A lone methionine, held in a loop beside helices rich in arginine and glutamate, marks this site on a response regulator from Actinomycetes. The binder is a nanobody, numbered sequentially along its chain.

Target sequence: MTATPGRRLRIIIADDQASVRQGLELLLGALPDFDVVAAAADGRQAVDQVAEHHPDAILLDLHMPVMDGVEATRILTAEHPEVAIVVLTTYFDDASVLDALRGGARSYLTKDADRKDIAHALRAAADGLAVFDPRVHAALLSA

Starting nanobody: DVQLQASGGGSVQAGGSLRLSCVASQNISSFYLLGWYRQVPGSQRERVALIANEYILYAGSVEGRFTISRDNAKNSIYLQMNNLKPEDSAVYYCRAYNGNDYWGQGTQVTVSS

Structure prediction before any mutation:
Amino acid sequence: MTATPGRRLRIIIADDQASVRQGLELLLGALPDFDVVAAAADGRQAVDQVAEHHPDAILLDLHMPVMDGVEATRILTAEHPEVAIVVLTTYFDDASVLDALRGGARSYLTKDADRKDIAHALRAAADGLAVFDPRVHAALLSA
Amino acid sequence: DVQLQASGGGSVQAGGSLRLSCVASQNISSFYLLGWYRQVPGSQRERVALIANEYILYAGSVEGRFTISRDNAKNSIYLQMNNLKPEDSAVYYCRAYNGNDYWGQGTQVTVSS
């Protein structure tokens, strides 16, 4: 086989912090198997962008203005069950992570996760697998 | 098992109004997503309006013209459609979702120019 398939993992990034969005766009956009097709600054934009672009996965911040990530997860799960939802959280003991998982999120990571771990989680999530930060996982088990 | 029955469709001229109704066989307060979707032949079903907890979302093409509402006492979901346009012609489906997914049978809306 002499040619790479043209299939790239199509991703949306949703985070209210412009620096986080820009950093993740640069990180993932530099990888040959990723295509960042849109970005969103709040949960309502995230829902609208998924409907427009039909991505494989969304990297979704939990705490956003207008509509938070938990509500966005519930709506996205209902409208777009094929889209893998990977949640980013600032706090590893954030109770909203459990609500997002109950709402249909596939995986969660903290925002300080290594760049390679974020990319790995997105690839795994698109294949139907879950990747968890051990600190967040431990906090969820103690709840 | 939840059944949804949609009604209120019909033919109107452009600029007209219709009100769609959807009656559920069970208490709708247990669903966290209630909505109206539409489909023309050969296209994907698209969101028109939804209620998710405290949030109400509209498709951009209908915002300002359509209003979704609910009446929990009547187990009913409504879509008031004003200033109808030919591009609003479609089969309209109501939906209730709580992890289980329930759809009405659809009601035809036809808007002539």

Every structure and outcome here is a computed prediction, with no binding experiment behind it.

In the starting model, the nanobody's CDR2 loop lies against the target's Met67, Glu71 and Ile75, CDR1 meets Arg74, and CDR3 meets Ala78. Framework residues Tyr37 and Arg47 hold the target's Glu79. All substitutions are in the nanobody, each made on the best design so far, initially the starting one.

## Mutant 1

Tighter or looser binding after Leu50Val+Leu57Phe+Arg95Ser+Tyr97Phe?

Prediction: Much looser, with no reliable docking. In CDR2, Leu50 originally rests on the target's Glu79, and Leu57 on Arg44, Met67 and Ile75. In CDR3, Arg95 and Tyr97 meet the target's Ala78. Serine probably cannot reach as far as arginine, but no one substitution can be blamed.

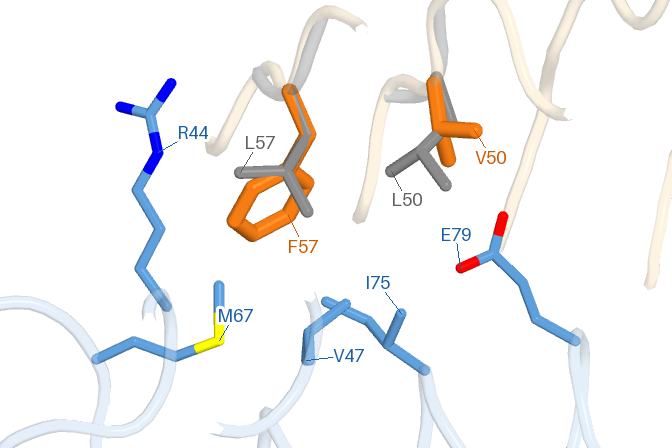
Leu57Phe and Leu50Val overlaid on the earlier pose, with old side chains gray, new ones orange and target residues, including Arg44, Ile75 and Glu79, blue. In every panel, a dashed line is a polar contact in that particular model; the text follows the consensus of the predictions, so the two can differ.

## Mutant 2

Where does Leu33Phe+Leu50Ile+Leu57Arg land relative to the best design so far?

Prediction: Far below it, without a dependable pose. Leu33 in CDR1 only grazes the target's Ala78, whereas both CDR2 leucines lie against the target. Arginine at 57 would bring positive charge toward the target's Arg44, one possible cause.

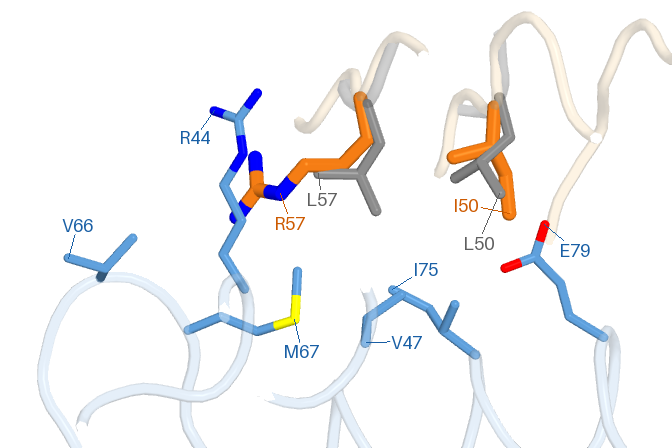
Leu57Arg and Leu50Ile overlaid on the earlier pose, near target Arg44, Met67 and Glu79.

## Mutant 3

If Leu50Ala+Asn53Phe+Leu57Glu+Tyr97Leu were the only difference from the best design so far, would binding remain the same?

Prediction: No, it would decrease sharply, and the placement becomes uncertain. Phenylalanine cannot make the hydrogen bond from CDR2's Asn53 to the target's Glu71. The other substitutions shrink or add charge to packing side chains.

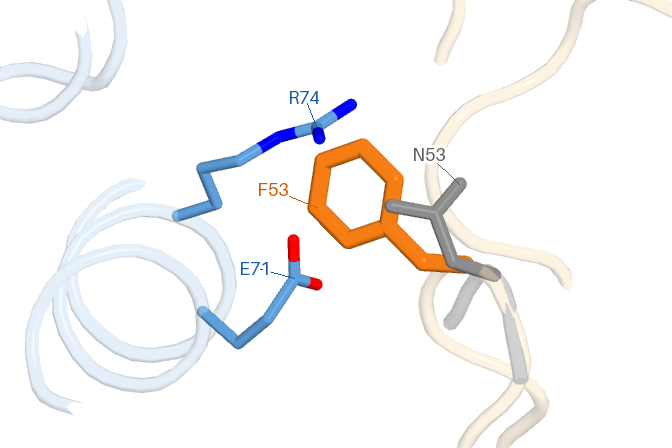
Asn53Phe overlaid on the earlier pose, near target Glu71 and Arg74.

## Mutant 4

Tighter or looser binding after Tyr32Ser+Leu50Ile+Asn53Asp+Tyr55Leu?

Prediction: Far looser, with no convincing complex. The nanobody gives up two rings: CDR1's Tyr32, against the target's Arg74, and CDR2's Tyr55, against Met67 and Glu71. Aspartate at 53 may also repel that glutamate.

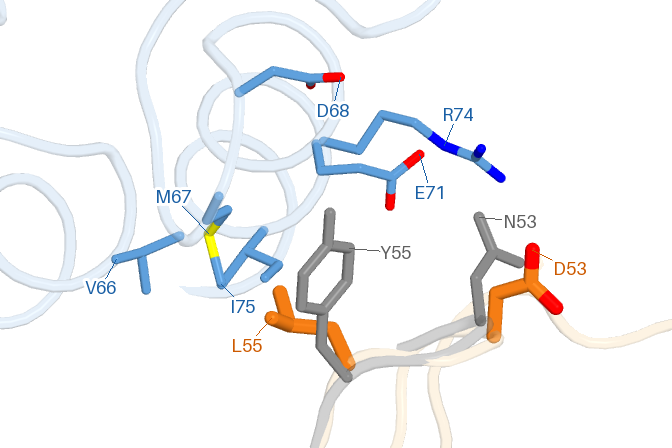
Tyr55Leu and Asn53Asp overlaid on the earlier pose, near target Met67 and Glu71.

## Mutant 5

Where does Leu33Pro land relative to the best design so far?

Prediction: Far below it, with no settled pose. Leu33's faint contact with the target's Ala78 hardly explains this. Proline restricts the backbone and lacks an amide hydrogen, so it may distort the end of CDR1.

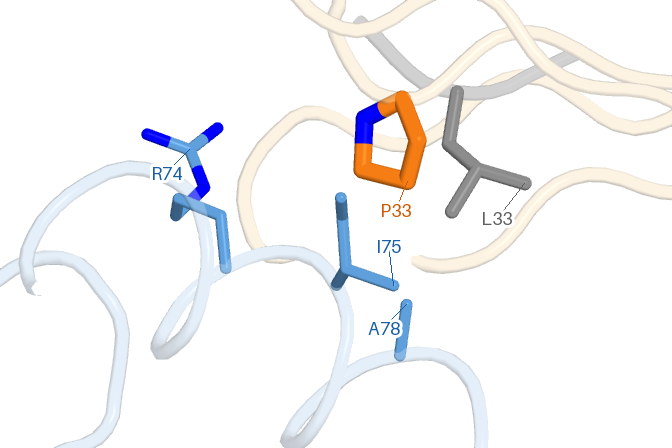
Leu33Pro with target Arg74, Ile75 and Ala78.

## Mutant 6

If Arg95Trp alone were changed in the best design so far, would binding remain the same?

Prediction: No, it would fall steeply, and docking becomes unreliable. Arg95 hydrogen-bonds to the backbone of the target's Ala78. A bulky, rigid tryptophan probably cannot place a donor where arginine's long, flexible side chain does.

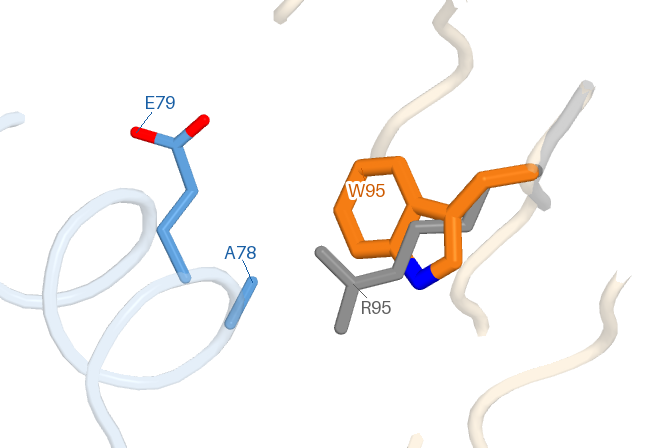
Arg95Trp overlaid on the earlier pose, near target Ala78 and Glu79.

## Mutant 7

Tighter or looser binding after Tyr32Arg+Leu33Asn+Tyr55Ser?

Prediction: Much looser, with no trustworthy placement. Arginine at 32 would face the target's Arg74, and serine at 55 offers little to cover Met67. Either could contribute, as could a polar residue at 33.

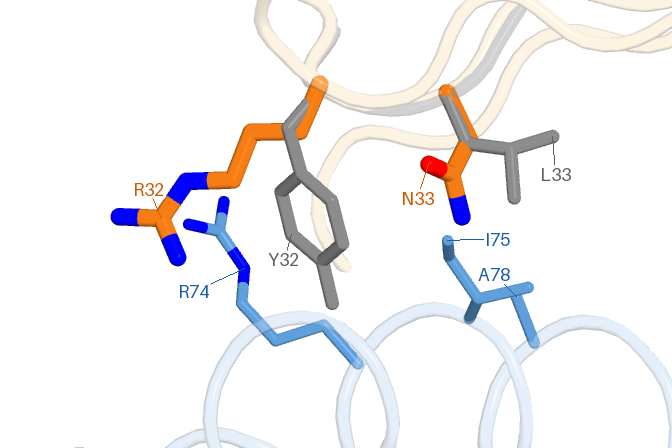
Tyr32Arg and Leu33Asn overlaid on the earlier pose, near target Arg74, Ile75 and Ala78.

## Mutant 8

Where does Tyr32Asp+Leu33Phe+Leu50Tyr+Tyr97Gln land relative to the best design so far?

Prediction: Far below it, and its pose is unresolved. Aspartate could in principle pair with the target's Arg74, but the rings against Arg74 and Ala78 are gone, and added bulk at 33 and 50 may crowd the interface.

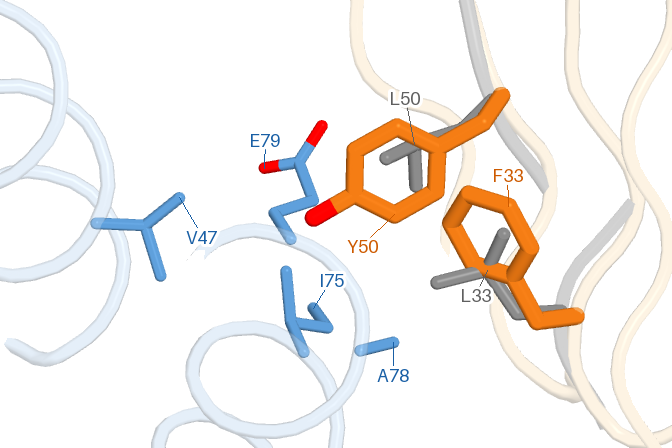
Leu50Tyr and Leu33Phe overlaid on the earlier pose, near target Ile75, Ala78 and Glu79.

## Mutant 9

If Tyr55Ile were the only difference from the best design so far, would binding remain the same?

Prediction: No, it would drop greatly, leaving no dependable pose. Tyr55 lies against the target's Met67 and Glu71. Branched, nonpolar isoleucine might suit the methionine, but it offers neither a flat face nor a polar group for the glutamate.

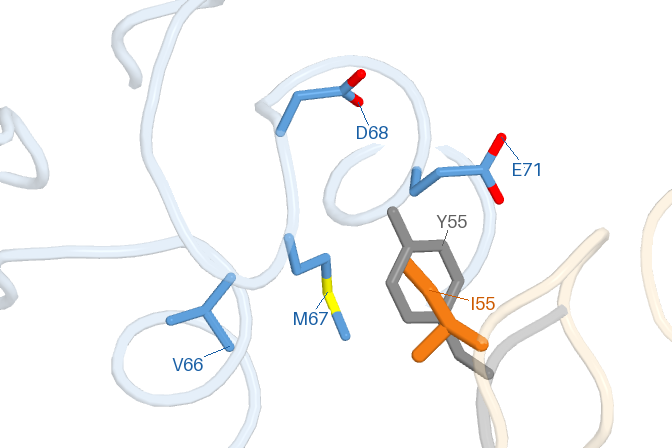
Tyr55Ile with target Val66, Met67, Asp68 and Glu71.

## Mutant 10

Tighter or looser binding after Tyr32Phe+Tyr55Asn+Gly99Ser?

Prediction: Far looser, with uncertain docking. Phenylalanine preserves a ring for the target's Arg74, and CDR3's Gly99 has no lasting contact to lose. Losing the ring at 55 is the likeliest cause, though it is not isolated here.

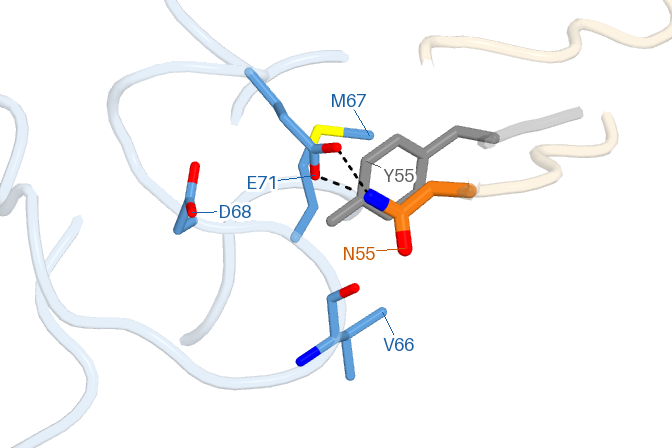
Tyr55Asn with target Val66, Met67, Asp68 and Glu71.

## Mutant 11

Where does Tyr32Gln+Leu50His+Ala52Asp+Tyr97Ile land relative to the best design so far?

Prediction: Far below it, without a credible complex. All the replaced residues lie against the target, including CDR2's small Ala52 on Ile75. Pressing a charged aspartate against that hydrophobic side chain could be costly.

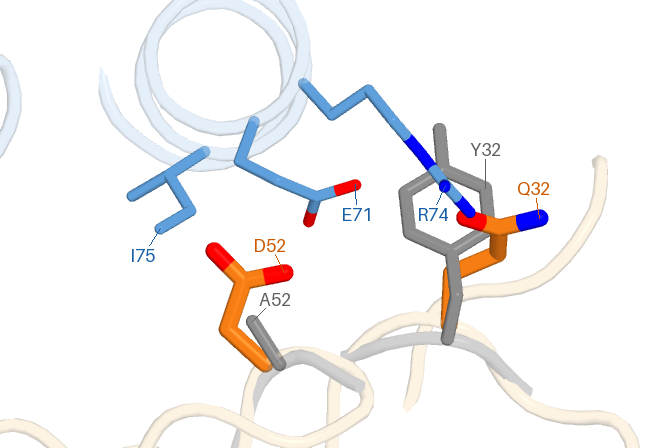
Ala52Asp and Tyr32Gln overlaid on the earlier pose, near target Glu71, Arg74 and Ile75.

## Mutant 12

If Asp101Ser alone were changed in the best design so far, would binding remain the same?

Prediction: No, it would increase, and this becomes the best design so far. Neither residue at this CDR3 position touches the target consistently, so contacts do not explain the gain. Removing the charge may influence the loop's shape.

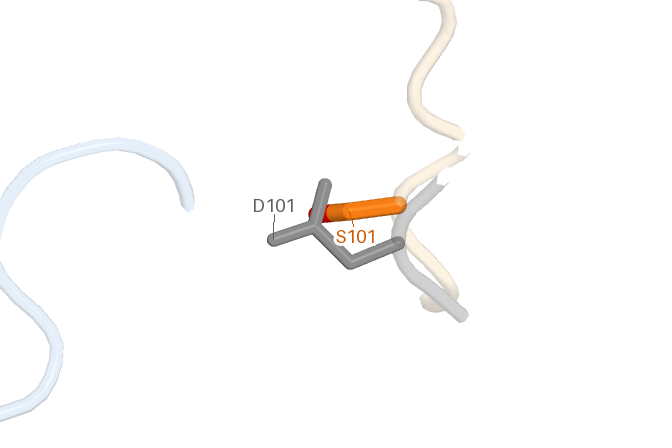
Asp101Ser, with no target residue close enough to draw.

## Mutant 13

Tighter or looser binding after Tyr32Phe+Tyr55His+Ser101Asp?

Prediction: Much tighter, and all these substitutions carry forward. His55 keeps tyrosine's packing on the target's Met67 and Glu71 and adds a hydrogen bond to Glu71. Phe32 stays against Arg74 and Ile75 but loses the contacts, including a hydrogen bond, that Tyr32 makes with Glu71 in the preceding design. The nanobody's Arg95 now also leans on Ala78.

Position 101 simply returns to its starting residue, still without steady contact. The gain therefore seems to come from the new rings, though their shares cannot be separated.

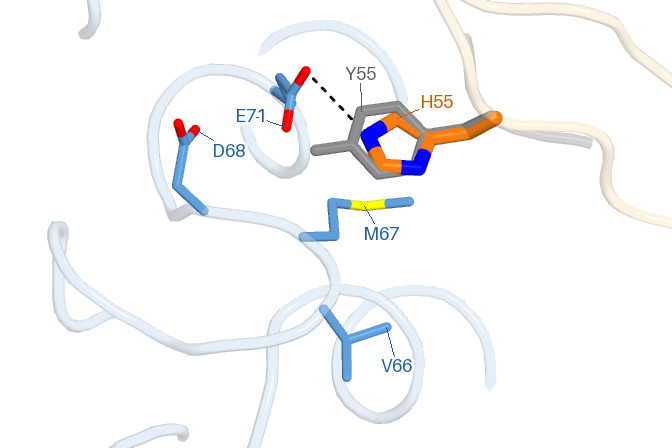
Tyr55His with target Val66, Met67, Asp68 and Glu71.

## Mutant 14

Where does Ala52Pro+Ile56Phe+Arg95Lys land relative to the best design so far?

Prediction: Far below it, with no reliable pose. Proline may bend CDR2 where Ala52 meets the target's Ile75, while Ile56 only brushes Arg44. Lysine keeps the charge at 95 but may not reproduce arginine's hold on Ala78.

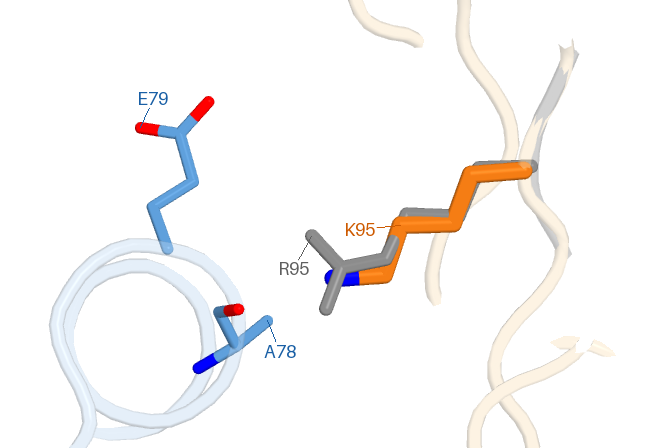
Arg95Lys overlaid on the earlier pose, near target Ala78 and Glu79.

## Mutant 15

If Ser30Lys were the only difference from the best design so far, would binding remain the same?

Prediction: Yes, about the same, and the substitution is not kept. Neither serine nor lysine at this CDR1 position makes lasting contact with the target, which probably explains the tolerance.

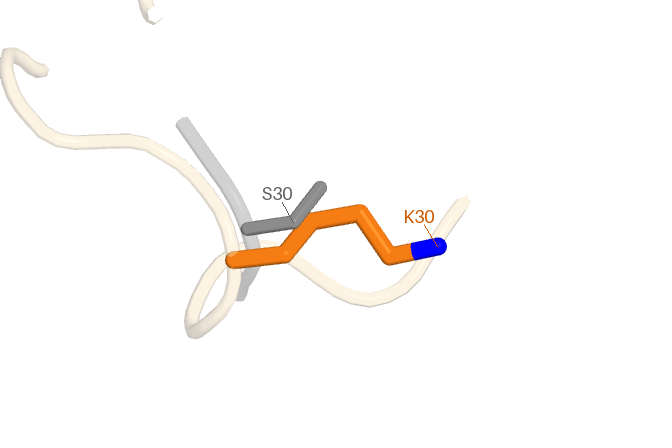
Ser30Lys, with no target residue near enough to show.

## Mutant 16

Tighter or looser binding after Ser30Lys+Asn98Asp+Gly99Asn+Asp101Ser?

Prediction: Tighter, making this the best design so far. In CDR3, Asp98 loses Asn98's hydrogen bond to the target's Arg74, and Asn99 just reaches Arg102 and Gly103. Positions 30 and 101 remain without steady contact, and the nanobody's Leu57 slips off Met67. These contacts do not account for the gain. Asp101Ser helps on its own in mutant 12 and may contribute again.

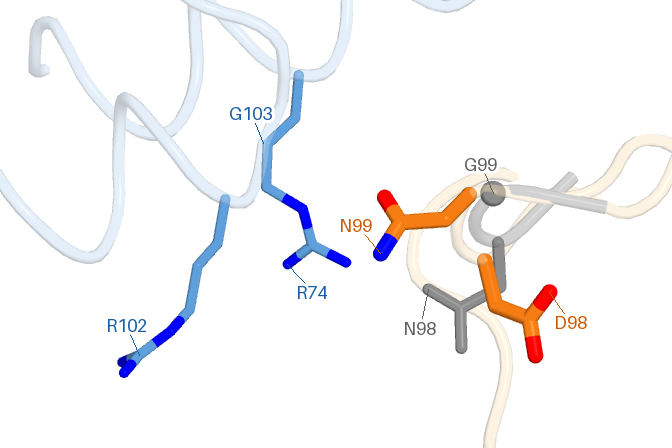
Gly99Asn and Asn98Asp with target Arg74, Arg102 and Gly103.

## Mutant 17

Where does His55Leu land relative to the best design so far?

Prediction: Far below it. Leucine still rests on the target's Met67 and Glu71 but cannot hydrogen-bond to the glutamate, and the nanobody's Asn53 loses its bond there too. Leu57 regains Met67 and framework Glu63 forms a salt bridge with the target's Arg44, without making up the loss. Packing alone seems insufficient at 55.

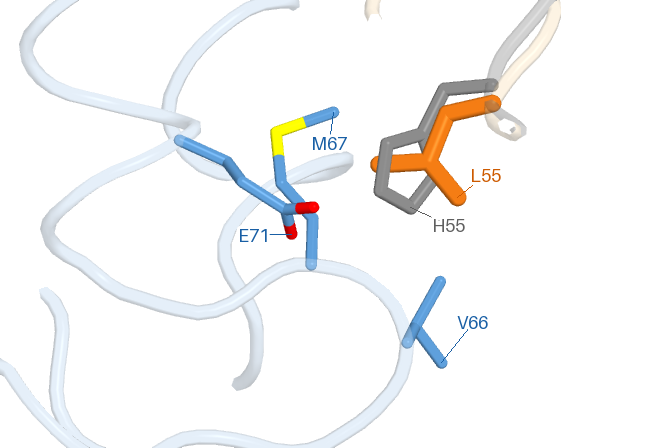
His55Leu with target Val66, Met67 and Glu71.

## What the target wants

The best design overall is mutant 16, which carries Ser30Lys+Tyr32Phe+Tyr55His+Asn98Asp+Gly99Asn+Asp101Ser. It has a confidently modelled interface and is predicted to bind far better than the start.

Final nanobody: DVQLQASGGGSVQAGGSLRLSCVASQNISKFFLLGWYRQVPGSQRERVALIANEHILYAGSVEGRFTISRDNAKNSIYLQMNNLKPEDSAVYYCRAYDNNSYWGQGTQVTVSS

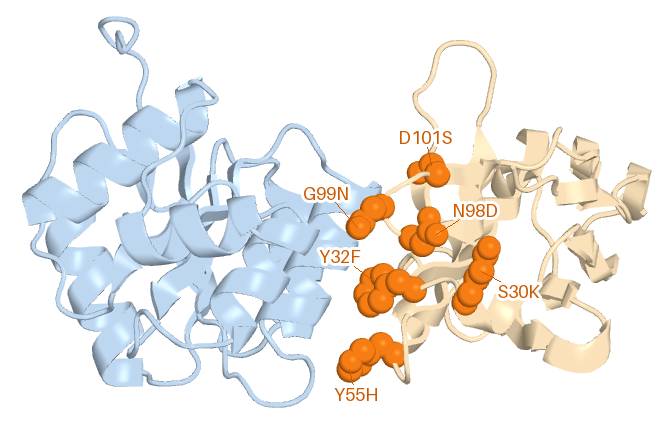
The final complex, with the target pale blue, the nanobody pale orange and side chains that differ from the start as orange spheres.

The predictions favor hydrogen-bond partners for the target's Glu71: asparagine at nanobody position 53 and, above all, a polar ring at 55, with histidine covering Met67 as well. The nanobody's Glu54 also sits near Glu71, a like-charge pairing that remains untested.

They also favor arginine at 95 for the backbone of the target's Ala78. The best models have phenylalanine at 32 against Arg74 and Ile75, small alanine at 52 against Ile75, leucine at 57 against Arg44 and Val47, and tyrosine at 97 against Ala78, though none of these positions is varied alone. The nanobody's Tyr37 and Arg47, never altered, supply a hydrogen bond and a salt bridge to the target's Glu79.

Away from the contacts, position 30 tolerates lysine and serine at 101 is computed to help. The clearest things to avoid are leucine or isoleucine at 55, tryptophan at 95 and proline at 33. Replacing several packing residues at once also fares poorly in these predictions.